Changing a minibinder against ribosomal RNA large subunit methyltransferase H

The target is bacterial ribosomal RNA large subunit methyltransferase H.

Target sequence: MKIRLISIGRTEDDYIRIGAEHFIRQLRVYNPLEEIRIKGVKAGVREDVSKSLDLEGEKILKRLNPRDRVILLDRLGKGMTSEAFACFLDEALKAPVRSVSFVIGSAEGVSGSIRKRSDGILSLSKMTLTHELTRLLLLEQIYRGFTILRGKRYHR

Starting binder sequence: SVPEEARAAMDAADPPDFPFRYMTAVPVFHRHGILTQEEARELFRLILAGDLEGTRARFRRLEQ

Folding the sequences together gives this model.
């Protein structure tokens, strides 16, 4: 089973990118990870944001397989403890799915088509987080999940 | 002083607070000019190294 991370946009701060790379290296000891960065669709000053989101949604959908378990990151989603998230990862590793695909949209969110496709919606914080910070924090939580499953001292 | 937004982000972190809590706050401090880019990078280095006490000490100085 493969974990995939599909995100819209780029990391602007180098220390955030470096942190994400750190957790990618750490978690790859436990499980394969594919990262897919998709360029955001820029909306003009007077343009409808929903059209930009629909175009981004089409790009995301092209990267998804019908048998993928898709988890959307959204602050209004379900919160989990780190232990609950570790259990979620453990169940996903045992399930007959092609991959678990985490989706992080732009600052404006995602299209309705992505919400409809999603099998679950996960919240990392009730606060509004930038997409680059959401990406970093998700990677850290995935790594932490594996350390919990393997009884490593990282989680306290 | 530290913007209320950064403190609220640190307090709202739901998983165990290290390193999640501090990684949440650093970009906010950087955006508001409390940290330079190099200071943010050094603080992330402490966080990624798992240096909880060093990280806490640096955040206490920022709140002074």
């Amino acid at each position: 089973m493969k974990i995939r991370l599909i995100s819209i946009g780029r990391t602007e701060d180098d220390y955030i990118r470096i942190g994400a790379e750190h957790f990618i290296r750490q978690l790859r000891v436990y499980n394969p990870l594919e990262e897919i960065r998709i360029k955001g669709v820029k909306a003009g000053v007077r343009e409808d944001v929903s059209k930009s989101l629909d175009l981004e949604g089409e790009k995301i959908l092209k990267r998804l397989n019908p048998r993928d378990r898709v988890i959307l990151l959204d602050r209004l989603g379900k919160g989990m403890t780190s232990e609950a998230f570790a259990c979620f990862l453990d169940e996903a590793l045992k399930a007959p799915v092609r991959s678990v695909s985490f989706v992080i949209g732009s600052a404006e969110g995602v299209s309705g088509s992505i919400r409809k496709r999603s099998d679950g919606i996960l919240s990392l914080s009730k606060m509004t987080l930038t997409h680059e910070l959401t990406r970093l924090l998700l990677l850290e939580q995935i790594y932490r999940g594996f350390t919990i499953l393997r009884g490593k001292r990282y989680h306290r | 002083s530290v913007p209320e937004e950064a403190r609220a982000a640190m307090d709202a972190a739901d998983p165990p607070d290290f390193p999640f809590r501090y990684m949440t706050a650093v970009p906010v401090f950087h955006r508001h000019g409390i940290l330079t880019q190099e200071e943010a990078r050094e603080l992330f280095r402490l966080i990624l190294a798992g240096d909880l006490e060093g990280t806490r000490a640096r955040f206490r100085r920022l709140e002074q």

Every structure and binding outcome here comes from computation, and nothing has been measured.

1. What do P16D, M23L and P27F do to the starting binder, the first reference? Its loop residue Pro16 grazes target Ser82. On helix 2, Met23 lies against target Phe23, Leu136, Leu137 and Glu140, and Pro27 against target Ile16 and Leu133.

Prediction: Computed binding goes up, and this design becomes the reference. Asp16 makes backbone hydrogen bonds with target Arg144 and Arg156, though it nears the like-charged Glu83. Phe27 adds target Tyr15, Thr130 and Glu132, while Leu23 keeps only target Phe23. Binder Arg31 gains salt bridges to target Asp13 and Glu132. The gains may outweigh the losses, but no single change can be credited.

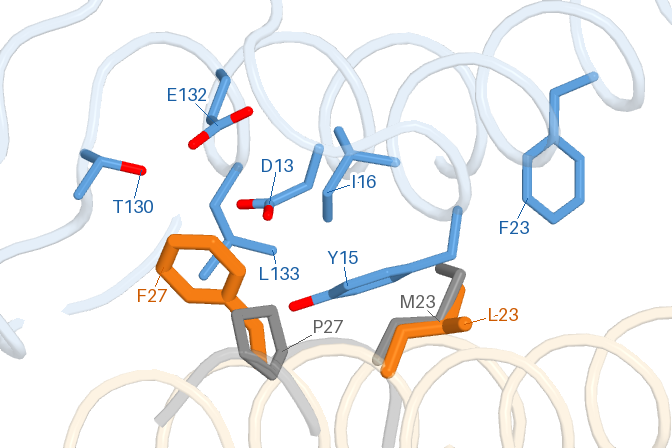
P27F and M23L near target Tyr15, Phe23 and Leu133, with old side chains gray, new ones orange and target residues blue. These views use one predicted model apiece and draw its polar contacts as dashes; the text goes by what most predictions agree on, which may be fewer bonds.

2. Binder Leu48, on helix 3, rests against target Gly19, His22 and Phe23. What follows from L48K?

Prediction: The variant is expected to be a much weaker binder and has no reliable placement on the target. Lysine probably brings a charge into a patch that suits a nonpolar side chain.

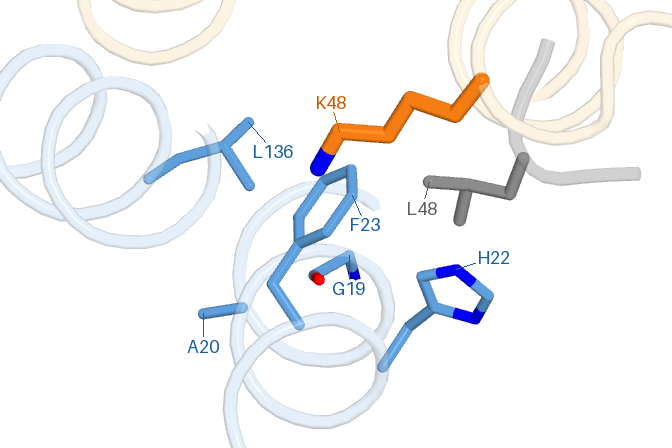
L48K, laid onto the earlier design's pose, near target Gly19, His22 and Phe23.

3. How do F20L, R31S and F44M fare together? On binder helix 2, Phe20 touches target Leu124, Leu137 and Gln141, and Arg31 pairs with target Asp13 and Glu132. On helix 3, Phe44 meets target Tyr15, Ile16 and Leu136.

Prediction: This design is predicted to bind worse. Leu20 reaches only target Leu137, Ser31 has no lasting partner, and Met44 touches target Tyr15 and Gly19. Thinner nonpolar packing and the lost salt bridges could each contribute.

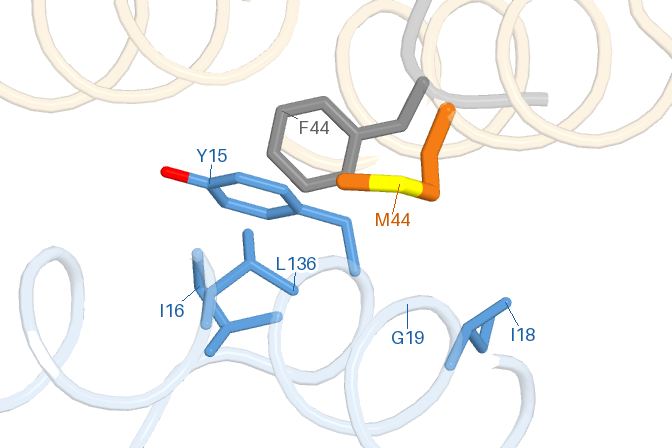
F44M near target Tyr15, Ile16, Gly19 and Leu136.

4. What happens with P19K, L23Y and F27L, all on binder helix 2? Pro19 contacts target Glu140 and Tyr154, Leu23 contacts target Phe23, and Phe27 spans target Tyr15, Ile16, Thr130, Glu132 and Leu133.

Prediction: Computed binding goes down sharply, leaving no trustworthy complex to inspect. Losing proline's rigidity or crowding position 23 with tyrosine might be responsible, but the effects cannot be separated.

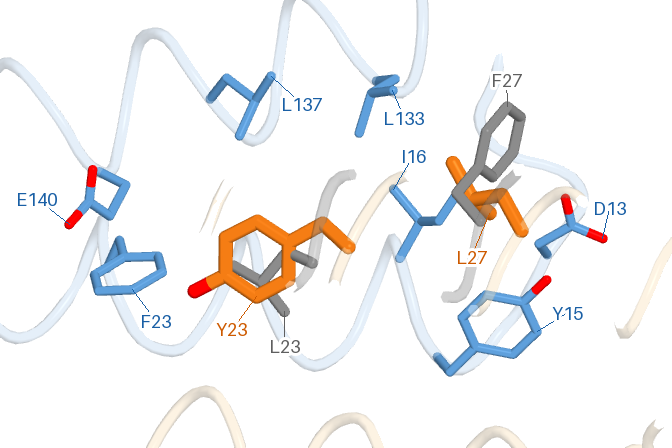
F27L and L23Y near target Tyr15, Phe23, Leu133 and Glu140.

5. What is the effect of D16A, F20P and H30V? Binder Asp16 engages target Arg144, His155 and Arg156, and binder Phe20 sits against target Leu124, Leu137 and Gln141. His30, on binder helix 2, leans on target Tyr15 and hydrogen-bonds to it.

Prediction: The set is predicted to be very damaging. Ala16 keeps only the backbone bond to target Arg144, Pro20 touches target Glu140 in place of the former partners, and Val30 meets target Tyr15 without a hydrogen bond. Any of these losses may matter, and proline could also disturb the helix.

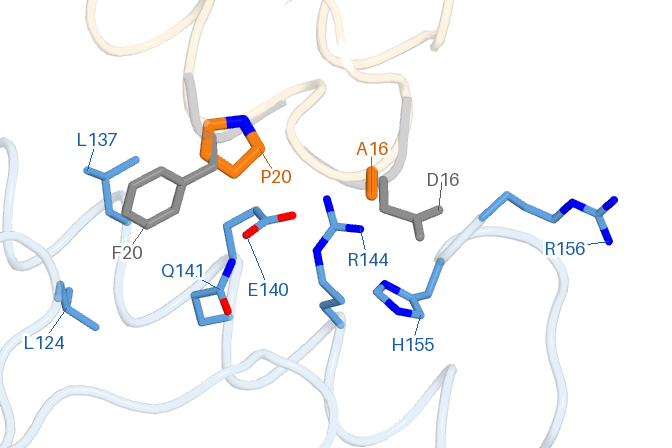
F20P and D16A near target Leu124, Leu137, Arg144 and Arg156.

6. Binder Pro19 touches target Glu140 and Tyr154, binder Phe27 covers the patch around target Tyr15 and Leu133, and binder Arg31 pairs with target Asp13 and Glu132. Where do P19K, F27A and R31A lead?

Prediction: The design is predicted to bind far worse, and its position on the target is uncertain. It shares P19K with trial 4, which casts suspicion on that change without isolating it.

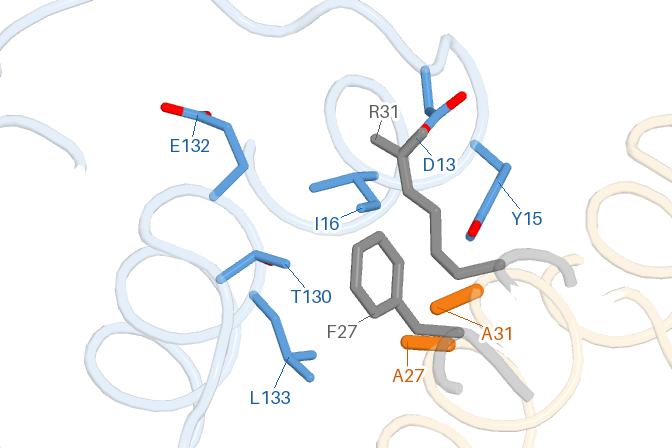
F27A and R31A near target Asp13, Tyr15, Glu132 and Leu133.

7. What does F20R do alone, given that binder Phe20 lies against target Leu124, Leu137 and Gln141?

Prediction: A much weaker binder is expected. Arg20 retains only target Leu137. Elsewhere, binder Phe27 and Arg31 lose target Glu132, and binder Arg41 loses target Tyr15. A charged group probably suits these leucines poorly, and the distant losses suggest that the binder shifts.

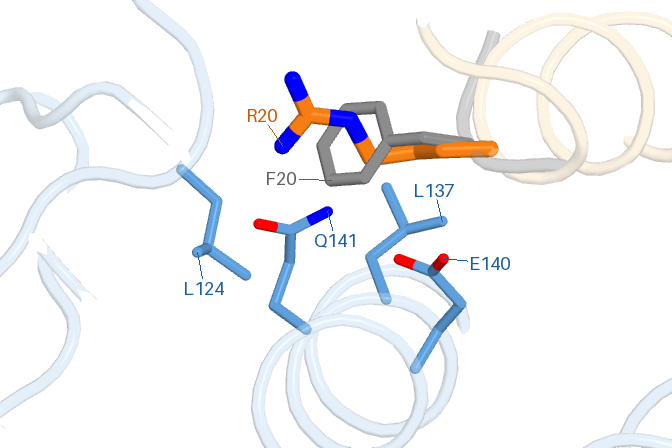
F20R near target Leu124, Leu137, Glu140 and Gln141.

8. Binder Pro19 begins helix 2, beside target Glu140 and Tyr154. How does P19F compare with the reference?

Prediction: Computed binding drops steeply, and no dependable bound arrangement emerges. Since the designs with lysine here also fare badly, compact, rigid proline may set the start of the helix where longer side chains do not fit.

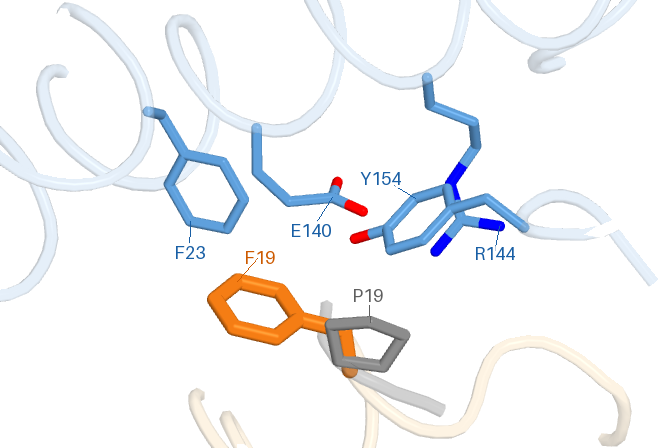
P19F near target Phe23, Glu140, Arg144 and Tyr154.

9. In the reference, Gln37 on binder helix 3 only brushes target Asp13 and Asp14. What comes of Q37R?

Prediction: The change is predicted to be tolerated, with binding about the same, and it is not carried forward. Arg37 forms a salt bridge with target Asp13. Such a pair may gain little when water competes for the charges.

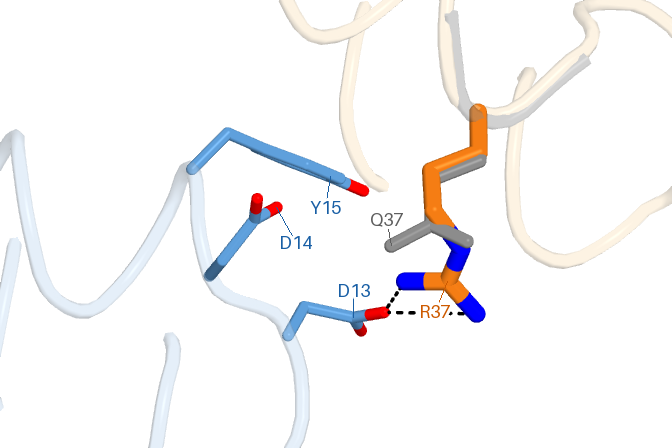
Q37R near target Asp13, Asp14 and Tyr15.

10. What about H30F, where binder His30 both rests on target Tyr15 and hydrogen-bonds to it?

Prediction: This variant is predicted to bind much worse, and its contacts cannot be assigned reliably. Phenylalanine keeps a ring but, like valine in trial 5, has no side-chain group for hydrogen bonding. Histidine's polarity therefore seems useful here.

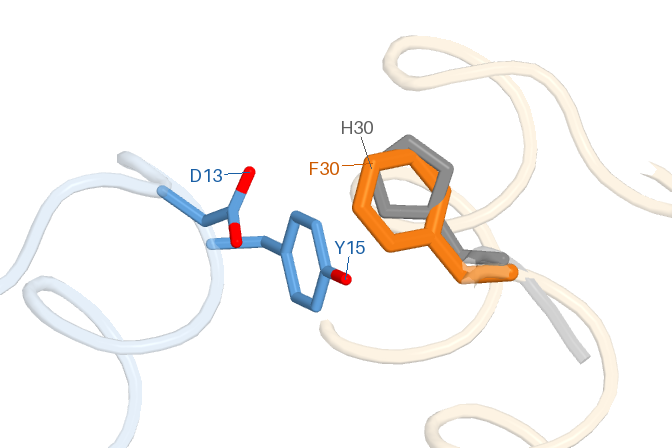
H30F, laid onto the earlier design's pose, near target Asp13 and Tyr15.

11. How does the binder respond to D16N, R41K and L48Y? Its Asp16 engages target Arg144, His155 and Arg156. On helix 3, its Arg41 forms a salt bridge with target Asp14 and touches Tyr15, while its Leu48 meets target Gly19, His22 and Phe23.

Prediction: The combination is predicted to be highly damaging, with no convincing docked structure. Tyrosine may be too bulky against the target helix at Gly19, although the other changes could share the blame.

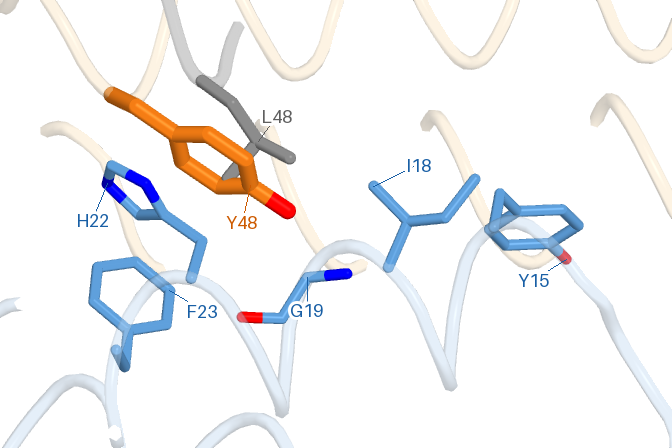
L48Y near target Ile18, Gly19, His22 and Phe23.

12. What do F20R, F44W and L48Y yield? Binder Phe20 contacts target Leu124, Leu137 and Gln141; binder Phe44 contacts target Tyr15, Ile16 and Leu136; and binder Leu48 contacts target Gly19, His22 and Phe23.

Prediction: The design is expected to be a far weaker binder and finds no clear seat on the target. F20R could suffice, given trial 7, so little can be concluded about the larger rings at 44 and 48.

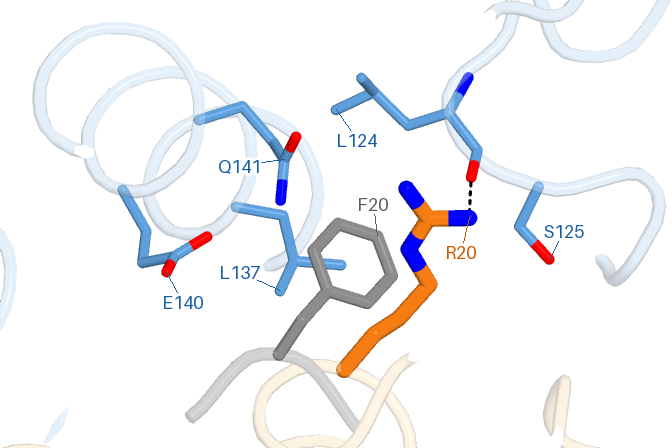
F20R near target Leu124, Ser125, Leu137 and Gln141.

13. Binder Phe27 touches target Tyr15, Ile16, Thr130, Glu132 and Leu133. What does F27A do by itself?

Prediction: The change is predicted to be advantageous, and this design becomes the reference. Ala27 touches only target Leu133. Binder Arg31 trades its salt bridges for contact with target Thr130, and binder Glu5 and Ala6 reach target Met127. A small side chain may let the binder settle differently, bringing helix 1 closer. In hindsight, the result of trial 6 more likely stems from P19K or R31A.

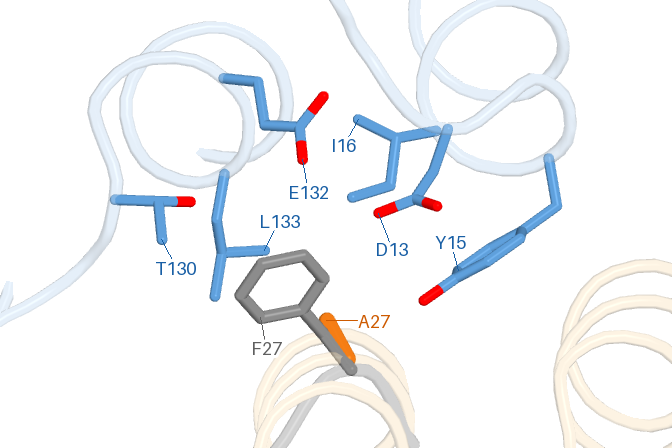
F27A near target Tyr15, Ile16, Thr130, Glu132 and Leu133.

14. What results from P3V, D16E and L23M? Binder Pro3, on helix 1, has no persistent target contact. Binder Asp16 has a backbone hydrogen bond to target Arg144 and touches Arg156, and binder Leu23 touches only target Phe23.

Prediction: The design is predicted to bind better and becomes the reference. Met23 keeps target Phe23 and regains Leu136, Leu137 and Glu140. Glu16 holds the backbone bond to target Arg144 despite the like charge of nearby Glu83, and Val3 stays off the target. Methionine's longer, flexible reach is a plausible reason, though it is not tested alone.

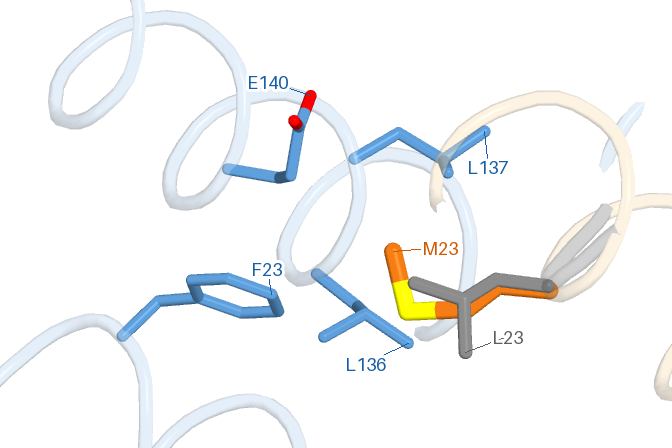
L23M near target Phe23, Leu136, Leu137 and Glu140.

15. How do V2W, T24I and F44I compare with the reference? Val2, on binder helix 1, touches target Met127. Thr24, on binder helix 2, skims target Met127, Leu129, Leu133 and Leu137, and binder Phe44 lies against target Tyr15 and Leu136.

Prediction: Computed binding goes down. Trp2 still meets target Met127, and Ile24 settles against target Met127 and Leu137. Ile44 keeps target Tyr15 but exchanges Leu136 for Ile18, and binder His30 loses its hydrogen bond to target Tyr15. As in trial 3, removing the ring at 44 costs that position its Leu136 contact, which may contribute.

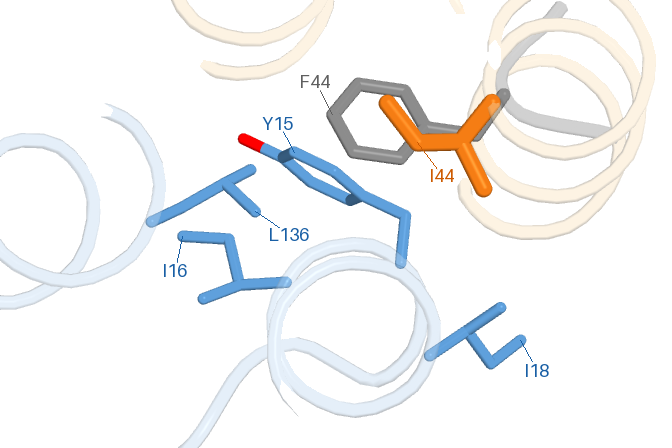
F44I near target Tyr15, Ile16, Ile18 and Leu136.

16. Binder Ala27 touches target Leu133, binder Arg31 touches target Thr130, and Leu35, in a binder loop, has no regular partner. What do A27E, R31E and L35P bring?

Prediction: A much weaker binder is expected, with no well-defined complex. The new glutamates may be repelled by target Asp13 and Glu132, and proline could strain the loop.

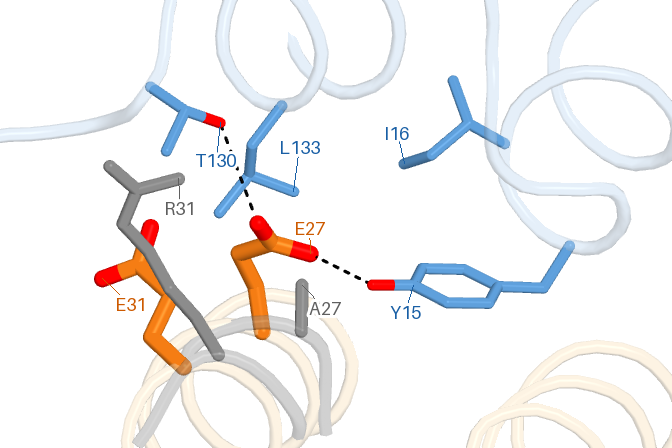
A27E and R31E near target Tyr15, Ile16, Thr130 and Leu133.

17. What happens with E5L, where Glu5 on binder helix 1 lies against target Met127?

Prediction: The variant is predicted to bind worse. Leu5 makes no consistent target contact, although leucine would seem a natural partner for methionine. The lost contact may account for the decline, but why it is lost is unclear.

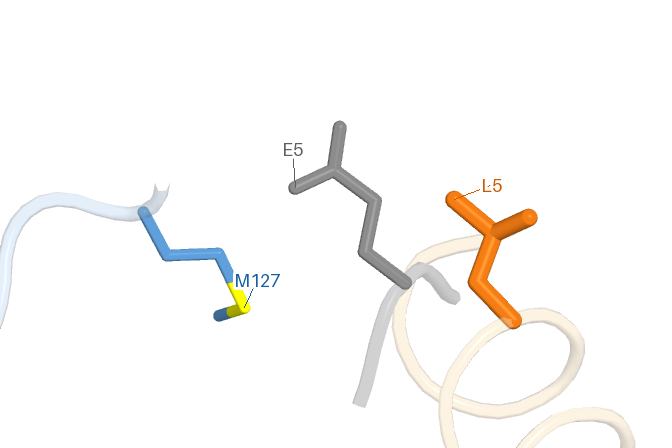
E5L near target Met127.

18. Binder Met23 reaches target Phe23, Leu136, Leu137 and Glu140. How does M23H fare?

Prediction: Computed binding falls a long way, and the binder cannot be placed with any certainty. A rigid, polar ring probably fits this largely nonpolar surface less well than methionine or leucine does, which is also consistent with tyrosine in trial 4.

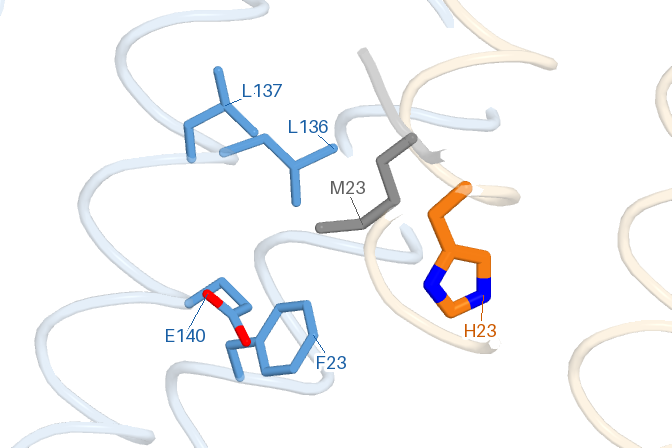
M23H near target Phe23, Leu136, Leu137 and Glu140.

19. What is the outcome of V26Y, A40S and F44L? Val26, on binder helix 2, lightly contacts target Tyr15. On binder helix 3, Ala40 rests against the same tyrosine, as does Phe44, which also reaches target Leu136.

Prediction: These changes are predicted to be severely damaging, and no credible binding geometry remains. Together they alter bulk and polarity around target Tyr15 and may spoil its fit, but none can be singled out.

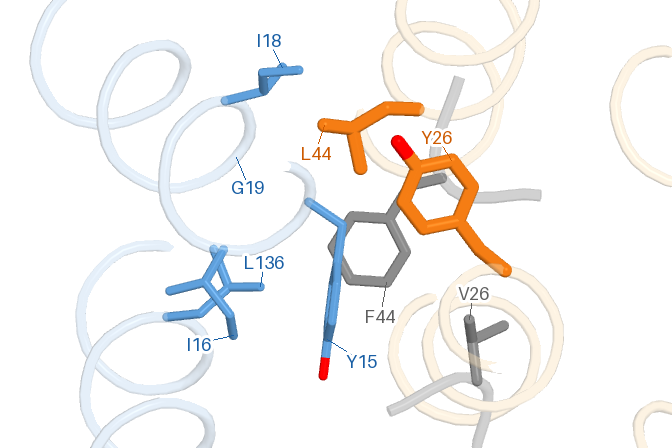
F44L and V26Y near target Tyr15, Ile16, Ile18 and Leu136.

The best design overall is that of trial 14, which is predicted to bind far better than the start. It carries P3V, P16E and P27A, with position 23 back at methionine.

Final binder sequence: SVVEEARAAMDAADPEDFPFRYMTAVAVFHRHGILTQEEARELFRLILAGDLEGTRARFRRLEQ

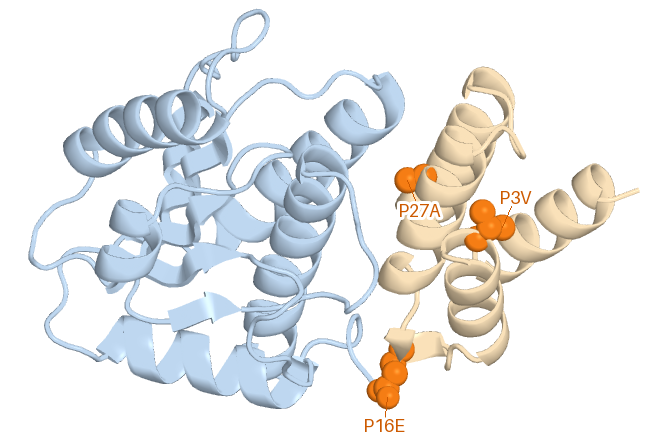
The whole final complex, with the target pale blue, the binder pale orange and the side chains that differ from the start as orange spheres.

The predictions favor a binder with a nonpolar core of contacts: aromatic Phe20 against target Leu124, Leu137 and Gln141, flexible Met23 across target Phe23, Leu136 and Leu137, and aliphatic Leu48 beside target Gly19 and His22. They also favor rigid Pro19 at the start of helix 2, hydrogen-bonding His30 at target Tyr15, and alanine over phenylalanine at binder position 27. At the edge, Glu5 is preferred to leucine beside target Met127.

Support is less direct for binder Phe44 against target Tyr15 and Leu136, small Ala40 beside that tyrosine, Arg41 paired with target Asp14, and the backbone hydrogen bonds from binder positions 16 and 18 to target Arg144, since no trial isolates them.

The predictions argue against positive charge at binder positions 20 and 48, a polar ring at 23, a bulky side chain at 19 and a purely nonpolar one at 30. Extra contacts are not enough by themselves: a new salt bridge at 37 leaves computed binding about the same, and position 27 does better with a side chain that touches less.